Client: The target is a coil containing protein from unclassified Caudoviricetes.

Target sequence: MARNYKPSIALPALCHDDDKQWIESVLMPLSEPHREKARHAYSDIFYKERESEKVEHKKLNKARHEANVRLRVFQSKCLESYVSKTIKERRMQQKESEFNW

Starting minibinder: HSLSKEEEEEYENLKEAMSVILDIILKNFEQNGKLDTELLEEFASQFKEEAKKASRKEKEELLKEMREEYPGYDPELVDRIVKSILNQ

Modelled complex:
Amino acid sequence: MARNYKPSIALPALCHDDDKQWIESVLMPLSEPHREKARHAYSDIFYKERESEKVEHKKLNKARHEANVRLRVFQSKCLESYVSKTIKERRMQQKESEFNW
Amino acid sequence: HSLSKEEEEEYENLKEAMSVILDIILKNFEQNGKLDTELLEEFASQFKEEAKKASRKEKEELLKEMREEYPGYDPELVDRIVKSILNQ
């Protein structure tokens, strides 16, 4: 399984191998600037949460959990912003087309 | 018995939002080969207040319209997405 996995987009520098397919799926719908921001934030969170966990055998799962949760939240906020902007732009166009100058 | 102008605008807002969300979800489905149910649940949570404003009849009409707007997809898939976003 791991030998045949080849991501189609760049992934975070620090992440668990078992999460890479899921991480790719979460990054895929984002623009490349958002993917870049998410990759850096993910690695930073992974590192910080791993270091903050004092129990050695819990470090990896702590880092994975916190980074993965925040990645999903980031994706959702990016997509929510896109939905809001798209709706607002369409409403603006509708108002302009209704005015008779 | 006709809908007020405000009710018509609320329905069109609901339809517009659903269309944008469906575009995102379906593109993600094509890219990943499976439905991302976590993303779907997040949109359902974000859309909850707009969904509450819709009557049962408006929700049923929206389901029908979304099937018609996305004829290249399995209608059961489109139904599943729309029902999830509407918290049905």
């Amino acid at each position: 399984m791991a030998r045949n996995y080849k991501p189609s987009i760049a992934l975070p520098a620090l992440c668990h191998d078992d999460d890479k397919q899921w991480i790719e799926s979460v990054l895929m719908p984002l623009s490349e600037p958002h993917r870049e921001k998410a990759r850096h934030a993910y690695s930073d969170i992974f590192y910080k949460e791993r270091e903050s966990e004092k129990v050695e055998h819990k470090k990896l799962n702590k880092a994975r959990h916190e980074a993965n949760v925040r990645l999903r939240v980031f994706q959702s906020k990016c997509l929510e912003s896109y939905v809001s902007k798209t709706i607002k732009e369409r409403r603006m166009q509708q108002k302009e087309s209704e005015f008779n100058w | 018995h006709s809908l007020s102008k405000e009710e018509e605008e609320e329905y069109e807002n609901l339809k517009e939002a659903m269309s944008v969300i469906l575009d995102i979800i379906l593109k993600n489905f094509e890219q990943n080969g499976k439905l991302d149910t976590e993303l779907l649940e997040e949109f359902a949570s974000q859309f909850k207040e707009e969904a509450k404003k819709a009557s049962r009849k408006e929700k049923e009409e929206l389901l029908k319209e979304m099937r018609e707007e996305y004829p290249g997809y399995d209608p059961e898939l489109v139904d599943r997405i729309v029902k999830s976003i509407l918290n049905q």

Consultant: Nothing here is assayed; every structure and every effect on binding is a model's prediction.

Client: In the binder, E16 on helix 1 rests against the target's I87, and E42 on helix 2 against its S76. Does E16→N/E42→Y reduce affinity?

Consultant: Yes, predicted affinity decreases. The model cannot place this design with confidence, so there are no contacts to interpret, and either edit could be responsible. The starting design remains the reference.

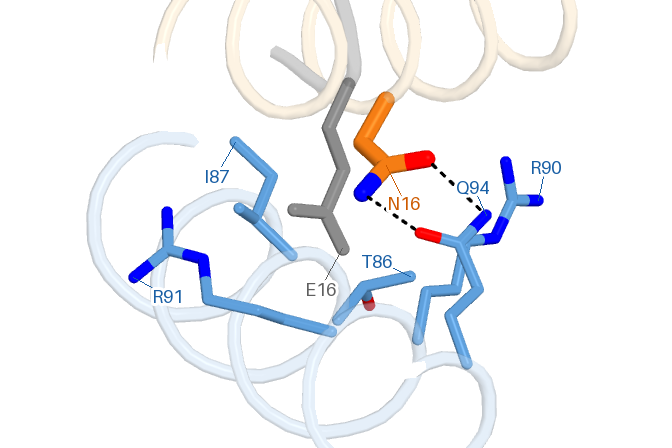
E16→N near the target's T86, I87, R90, R91 and Q94, with the old side chain gray, the new one orange and target residues blue. The close-ups each come from a single predicted structure, whose polar contacts are dashed; only those that persist from model to model count as bonds in the text.

Client: The binder's F47, on helix 2, has no consistent contact with the target. Would ordering F47→Y give me a better binder?

Consultant: Yes, a far better one by prediction, and it becomes the reference. Y47 only grazes the target's V83, which doesn't explain so large a gain. The added hydroxyl may suit a partly exposed position, but that is a guess.

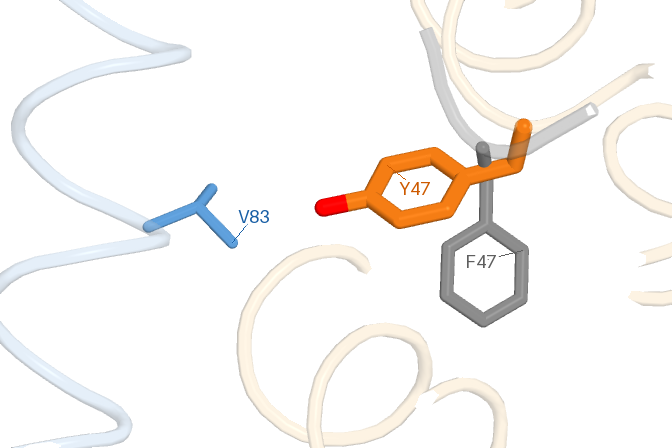
F47→Y beside the target's V83.

Client: Next door, Q46 lies against the target's E80. Is Q46→L a gain or a loss?

Consultant: A predicted loss. L46 still meets E80, and the binder's L39 picks up the target's P29. However, the binder's Q31 and N32 leave M28 and S25, and its D36 loses a salt bridge to R72. Leucine cannot hydrogen bond to a carboxylate, and the binder may settle differently as a result.

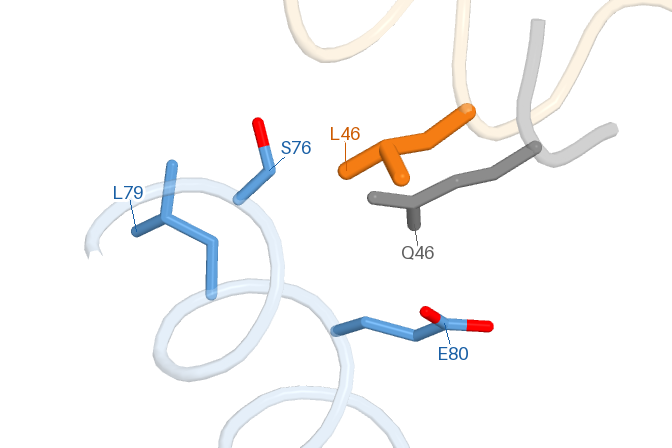
Q46→L with the target's S76, L79 and E80.

Client: E38, on binder helix 2, lies along the target's R72, forms a salt bridge with it and hydrogen bonds to W22. Q46 still meets E80. Does E38→D/Q46→G reduce affinity?

Consultant: Yes, the model expects a sharp drop. The shorter D38 hardly reaches R72, and G46 has no lasting target contact. Glycine also tends to destabilize helices, though this design cannot separate the edits.

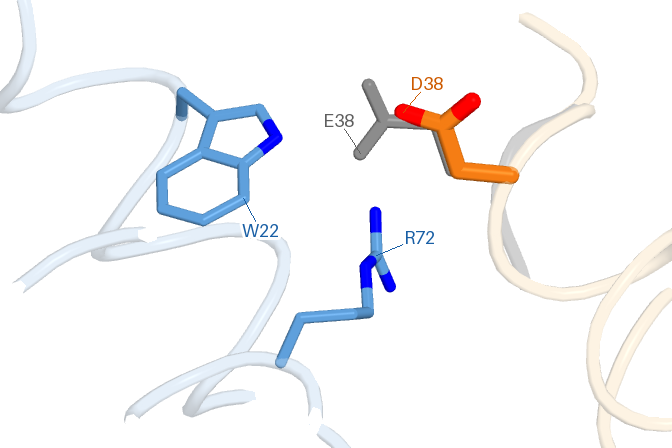
E38→D with the target's W22 and R72.

Client: The binder's loop residue D36 forms a salt bridge with R72, and F43 on helix 2 covers the target's L79 and V83. Would D36→S/F43→Y give me a better binder?

Consultant: No, a much worse one is predicted. S36 loses touch with the target, while Y43 keeps both neighbors and hydrogen bonds to the L79 backbone. The binder's V20 shifts from Y82 to R90 and its L39 gains P29, but Q31 and N32 let go of M28 and S25. The missing charge or a hydroxyl on a hydrophobic patch could each be costly.

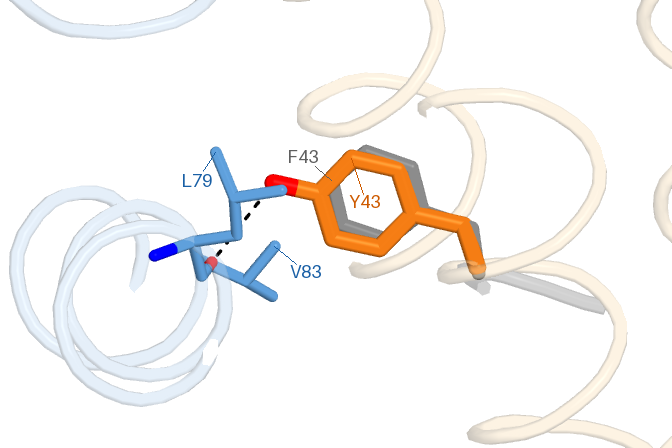
F43→Y by the target's L79 and V83, with the old binder laid onto the new pose.

Client: On binder helix 1, I24 sits against the target's Y82, and N32 against its S25. Is I24→R/N32→S a gain or a loss?

Consultant: A large predicted loss, with no reliable placement of the binder. A long, charged arginine may fit poorly where isoleucine met an aromatic ring, but the serine could contribute too.

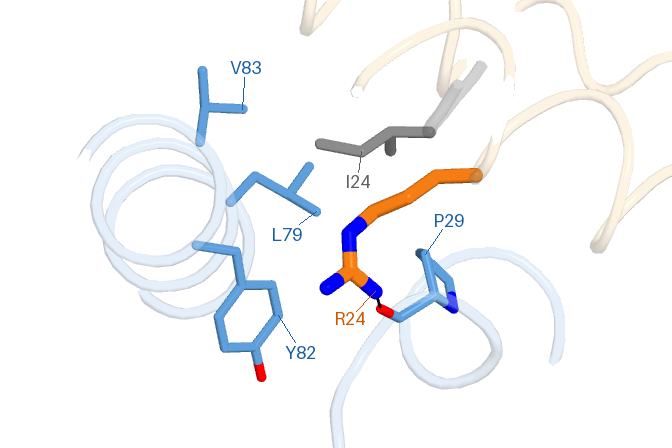
I24→R among the target's P29, L79, Y82 and V83.

Client: Q31, also on helix 1, leans on the target's M28. Does Q31→K reduce affinity?

Consultant: No, predicted affinity holds steady, so the reference stays. K31 leans on M28 too. The contact probably relies on the carbon stem that both side chains offer, whatever their tips.

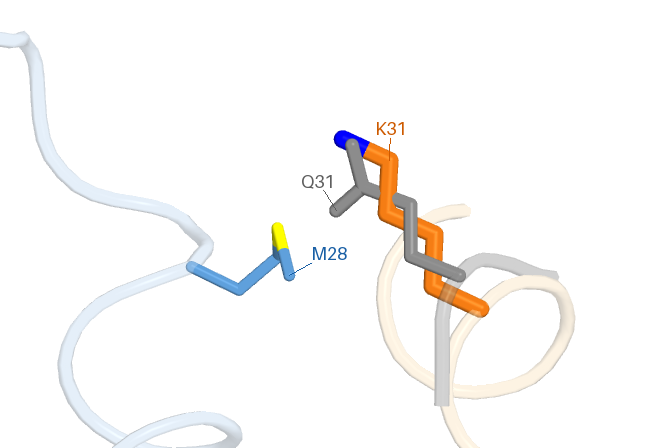
Q31→K beside the target's M28.

Client: N13 on helix 1 hydrogen bonds to the target's R91, and F43 covers L79 and V83. Would N13→Y/F43→L give me a better binder?

Consultant: Yes, a better one in the model, and both edits join the reference. Y13 lies against I87 and R91, and L43 against L79 and E80. The binder's I21 gains V83, its L39 gains Q75, and E16 switches its salt bridge from R91 to R90, although E38 loses its bond to W22. Tyrosine offers a broad face to isoleucine and arginine, and the smaller leucine may let the helices settle closer. Neither earns the credit alone.

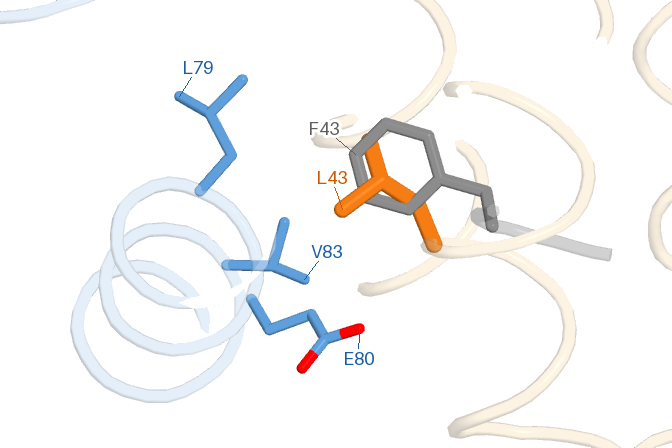
F43→L with the target's L79, E80 and V83.

Client: The binder's E38 still pairs with R72, while its E42 sits near the like charge of the target's E80. Is E38→D/E42→T a gain or a loss?

Consultant: A wash, by prediction, and neither edit is kept. D38 only brushes R72, and T42 only brushes S76 and E80. Relief of repulsion may offset the lost salt bridge, or both may matter little. This also hints that glycine was the larger problem in E38→D/Q46→G, though the reference has changed since.

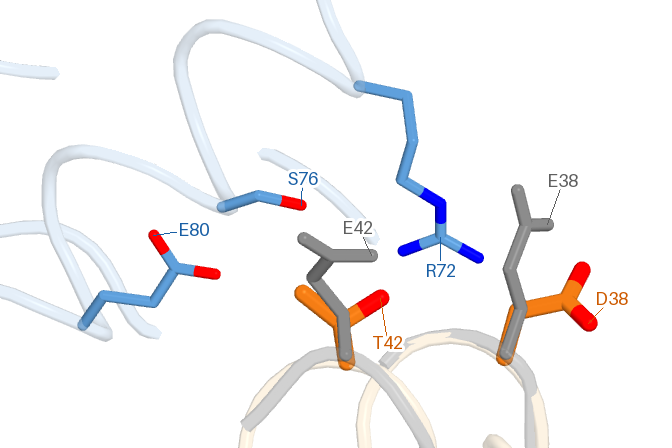
E42→T and E38→D with the target's R72, S76 and E80.

Client: On helix 1, A17 just grazes the target's I87, and D23 forms a salt bridge with its R90. Does A17→S/D23→N reduce affinity?

Consultant: Yes, predicted affinity falls steeply. S17 still grazes I87, but neutral N23 scarcely meets R90. The binder's E16 also loses I87 and its bridge to R90, and E38 no longer lies along R72. Leaving R90 without those acidic partners is a plausible cause, as is a hydroxyl next to hydrophobic I87.

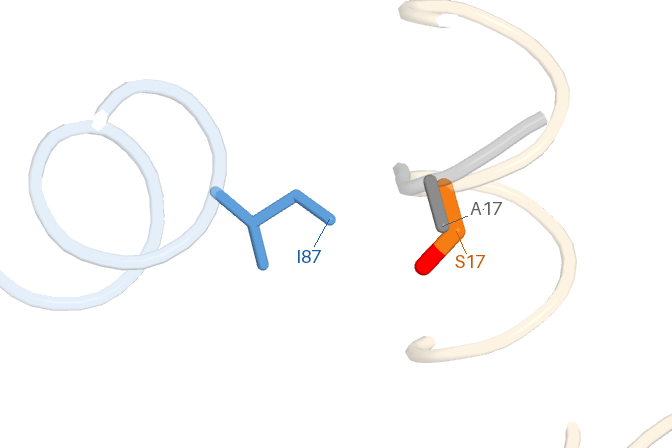
A17→S beside the target's I87.

Client: V20 on helix 1 nestles among the target's Y82, V83 and T86, and Y47 now rests on V83 and I87. Would V20→L/Y47→F give me a better binder?

Consultant: No, a worse one is expected. F47 keeps the same neighbors, while L20 trades Y82 for I87. The binder's E16 leaves I87, I21 leaves V83, and D23 loses its bridge to R90. The larger leucine may nudge helix 1 away, but this design also undoes the favorable F47→Y, so leucine cannot be singled out.

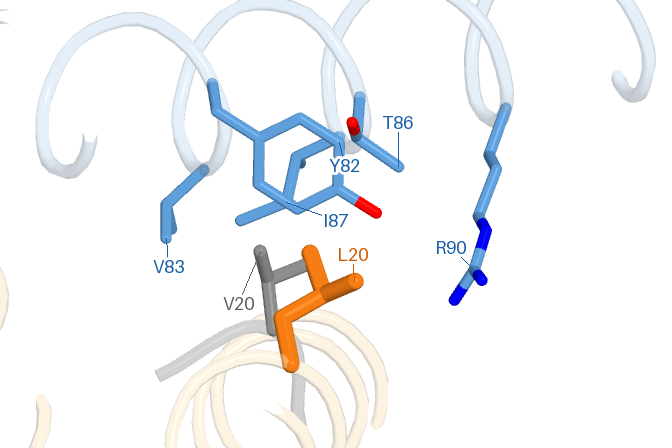
V20→L among the target's Y82, V83, T86, I87 and R90.

Client: I21 on helix 1 touches the target's V83, and L39 on helix 2 lies across Q75 and L79. Is I21→L/L39→A a gain or a loss?

Consultant: A loss, according to the model. L21 keeps V83, but A39 only skims R72 and Q75. The binder's I24 gains L79, E42 gains R72, and E16 swaps R90 for R91, while Q31 and N32 come away from M28 and S25. Alanine probably leaves a gap that leucine filled, though the edit at 21 may share the cost.

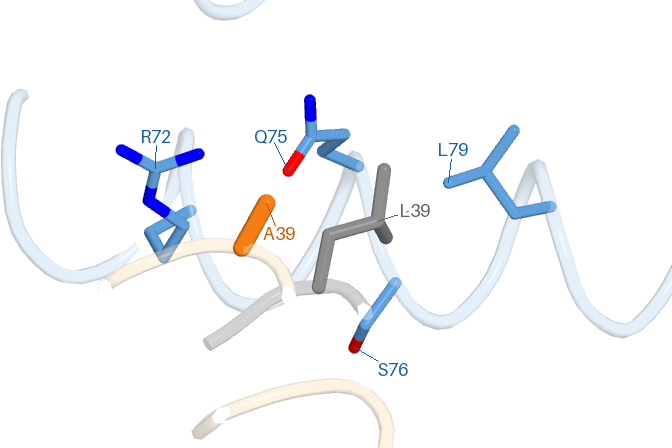
L39→A with the target's R72, Q75, S76 and L79.

Client: The binder's I24 rests on Y82, and its Q46 on E80. Does I24→A/Q46→K reduce affinity?

Consultant: Yes, by a wide margin in the prediction. A24 has no stable target contact. K46 meets S76 and forms a salt bridge with E80, and the binder's E42 no longer sits near that acid. Meanwhile E16 trades R90 for R91, and E38 stops lying along R72. The charges look more favorable around E80, so I suspect the lost hydrophobic bulk at 24, without being able to clear the lysine.

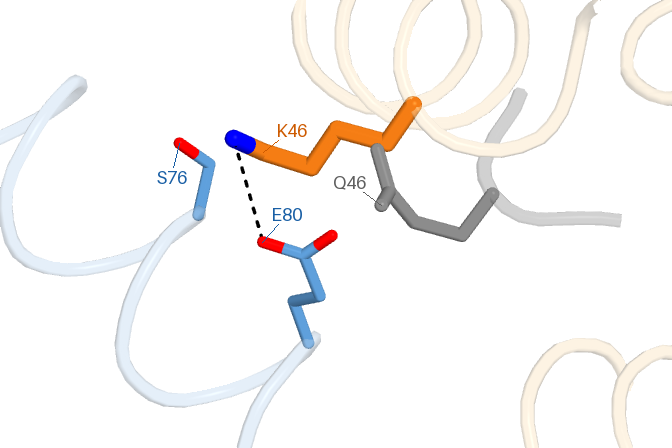
Q46→K with the target's S76 and E80.

Client: D23 pairs with the target's R90, and L43 sits against L79 and E80. Would D23→Y/L43→Y give me a better binder?

Consultant: No, it is predicted to be far worse, and the model finds no trustworthy pose. Removing the acid at 23 and putting tyrosine at 43 have each appeared in an earlier poor design, always with a second edit, so both remain suspects.

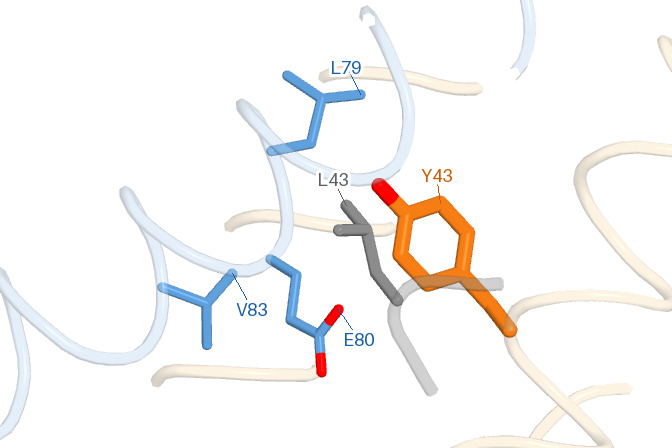
L43→Y near the target's L79, E80 and V83.

Client: E16 lies against the target's I87 and R90, and both it and D23 form salt bridges with R90. Is E16→I/D23→E a gain or a loss?

Consultant: A predicted gain, and both edits enter the reference. I16 contacts I87, R90 and R91, E23 keeps the salt bridge, and the binder's V20 moves from Y82 to R90. Isoleucine plausibly suits I87 and the arginines' carbon stems, while the longer acid at 23 attends to the charge. Their separate shares are unknown.

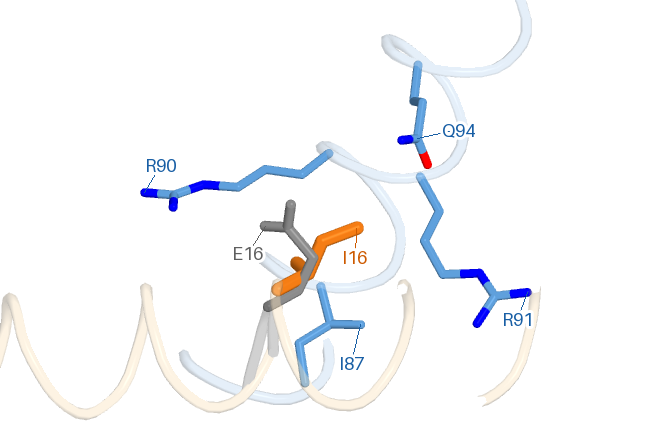
E16→I with the target's I87, R90, R91 and Q94.

Client: I24 still rests on the target's Y82. Does I24→M reduce affinity?

Consultant: No, computed affinity is about level, so isoleucine stays. M24 spreads over L79, Y82 and V83, and the binder's V20 gains I87, but I21 loses V83 and L39 loses Q75. The gains and losses may cancel. Given the designs with alanine and arginine here, a sizable hydrophobic side chain seems to be what counts.

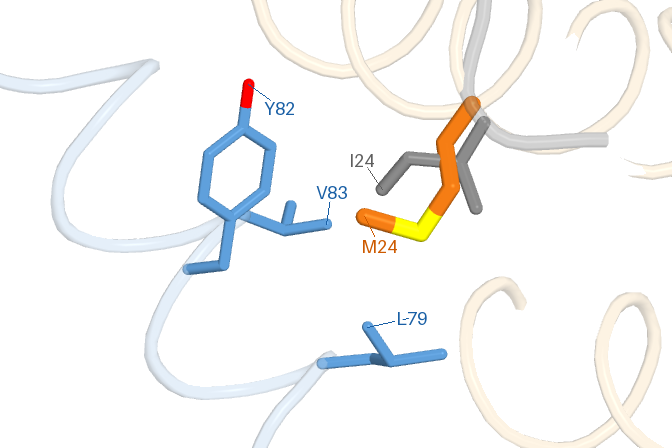
I24→M with the target's L79, Y82 and V83.

Client: The binder's own S84, on helix 4, makes no regular contact with the target. Would S84→T give me a better binder?

Consultant: No, an equivalent one is predicted, and the reference stands. T84 also stays clear of the target, so a conservative edit here presumably has little to influence.

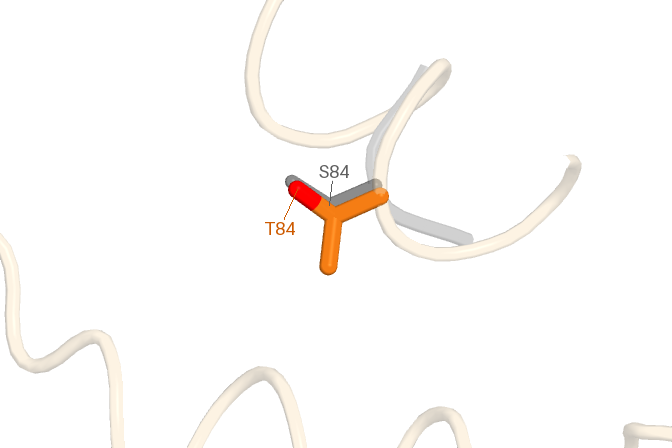
S84→T on the binder, with no target residue close enough to draw.

Client: Which design is best overall?

Consultant: The one carrying N13→Y/E16→I/D23→E/F43→L/F47→Y. It is predicted to bind far better than the starting design, with a confidently modelled interface.

Its sequence is: HSLSKEEEEEYEYLKIAMSVILEIILKNFEQNGKLDTELLEELASQYKEEAKKASRKEKEELLKEMREEYPGYDPELVDRIVKSILNQ

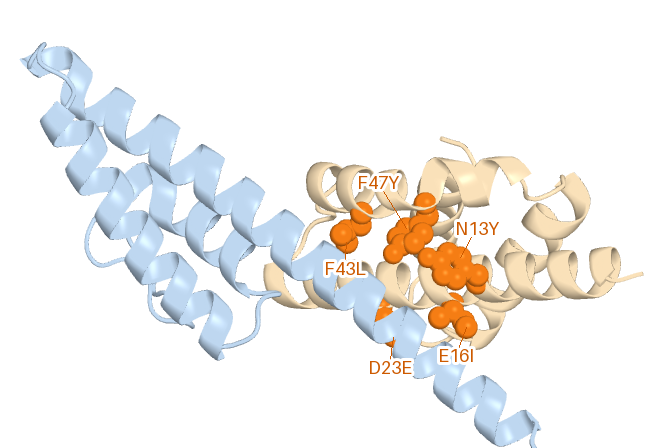
The final complex, with the target pale blue, the binder pale orange and side chains that differ from the start as orange spheres.

Client: What does this target want from a binder?

Consultant: The predictions favor hydrophobic cover along the target's helix from L79 to I87. Binder helix 1 supplies Y13 and I16 against I87 and the arginine stems, compact A17 and V20, I21 on V83, and isoleucine or methionine at 24 on Y82. Helix 2 adds L39 and L43 on L79, and Y47 on V83 and I87. That tyrosine is the only edit shown to bring a predicted gain by itself.

Around this patch, they favor acids facing the target's arginines: at binder position 23 for R90, and at 36 and perhaps 38 for R72. Glutamine is the best option tried at 46, facing E80. Q31 and N32 hold the far end at M28 and S25, and the binder tolerates lysine at 31 and threonine at 84.

The predictions argue against leucine at 46 and phenylalanine at 47. On the weaker evidence of paired edits, they also disfavor glycine at 46, tyrosine at 43, alanine at 24 or 39, arginine at 24, and removing the charge at 23 or 36.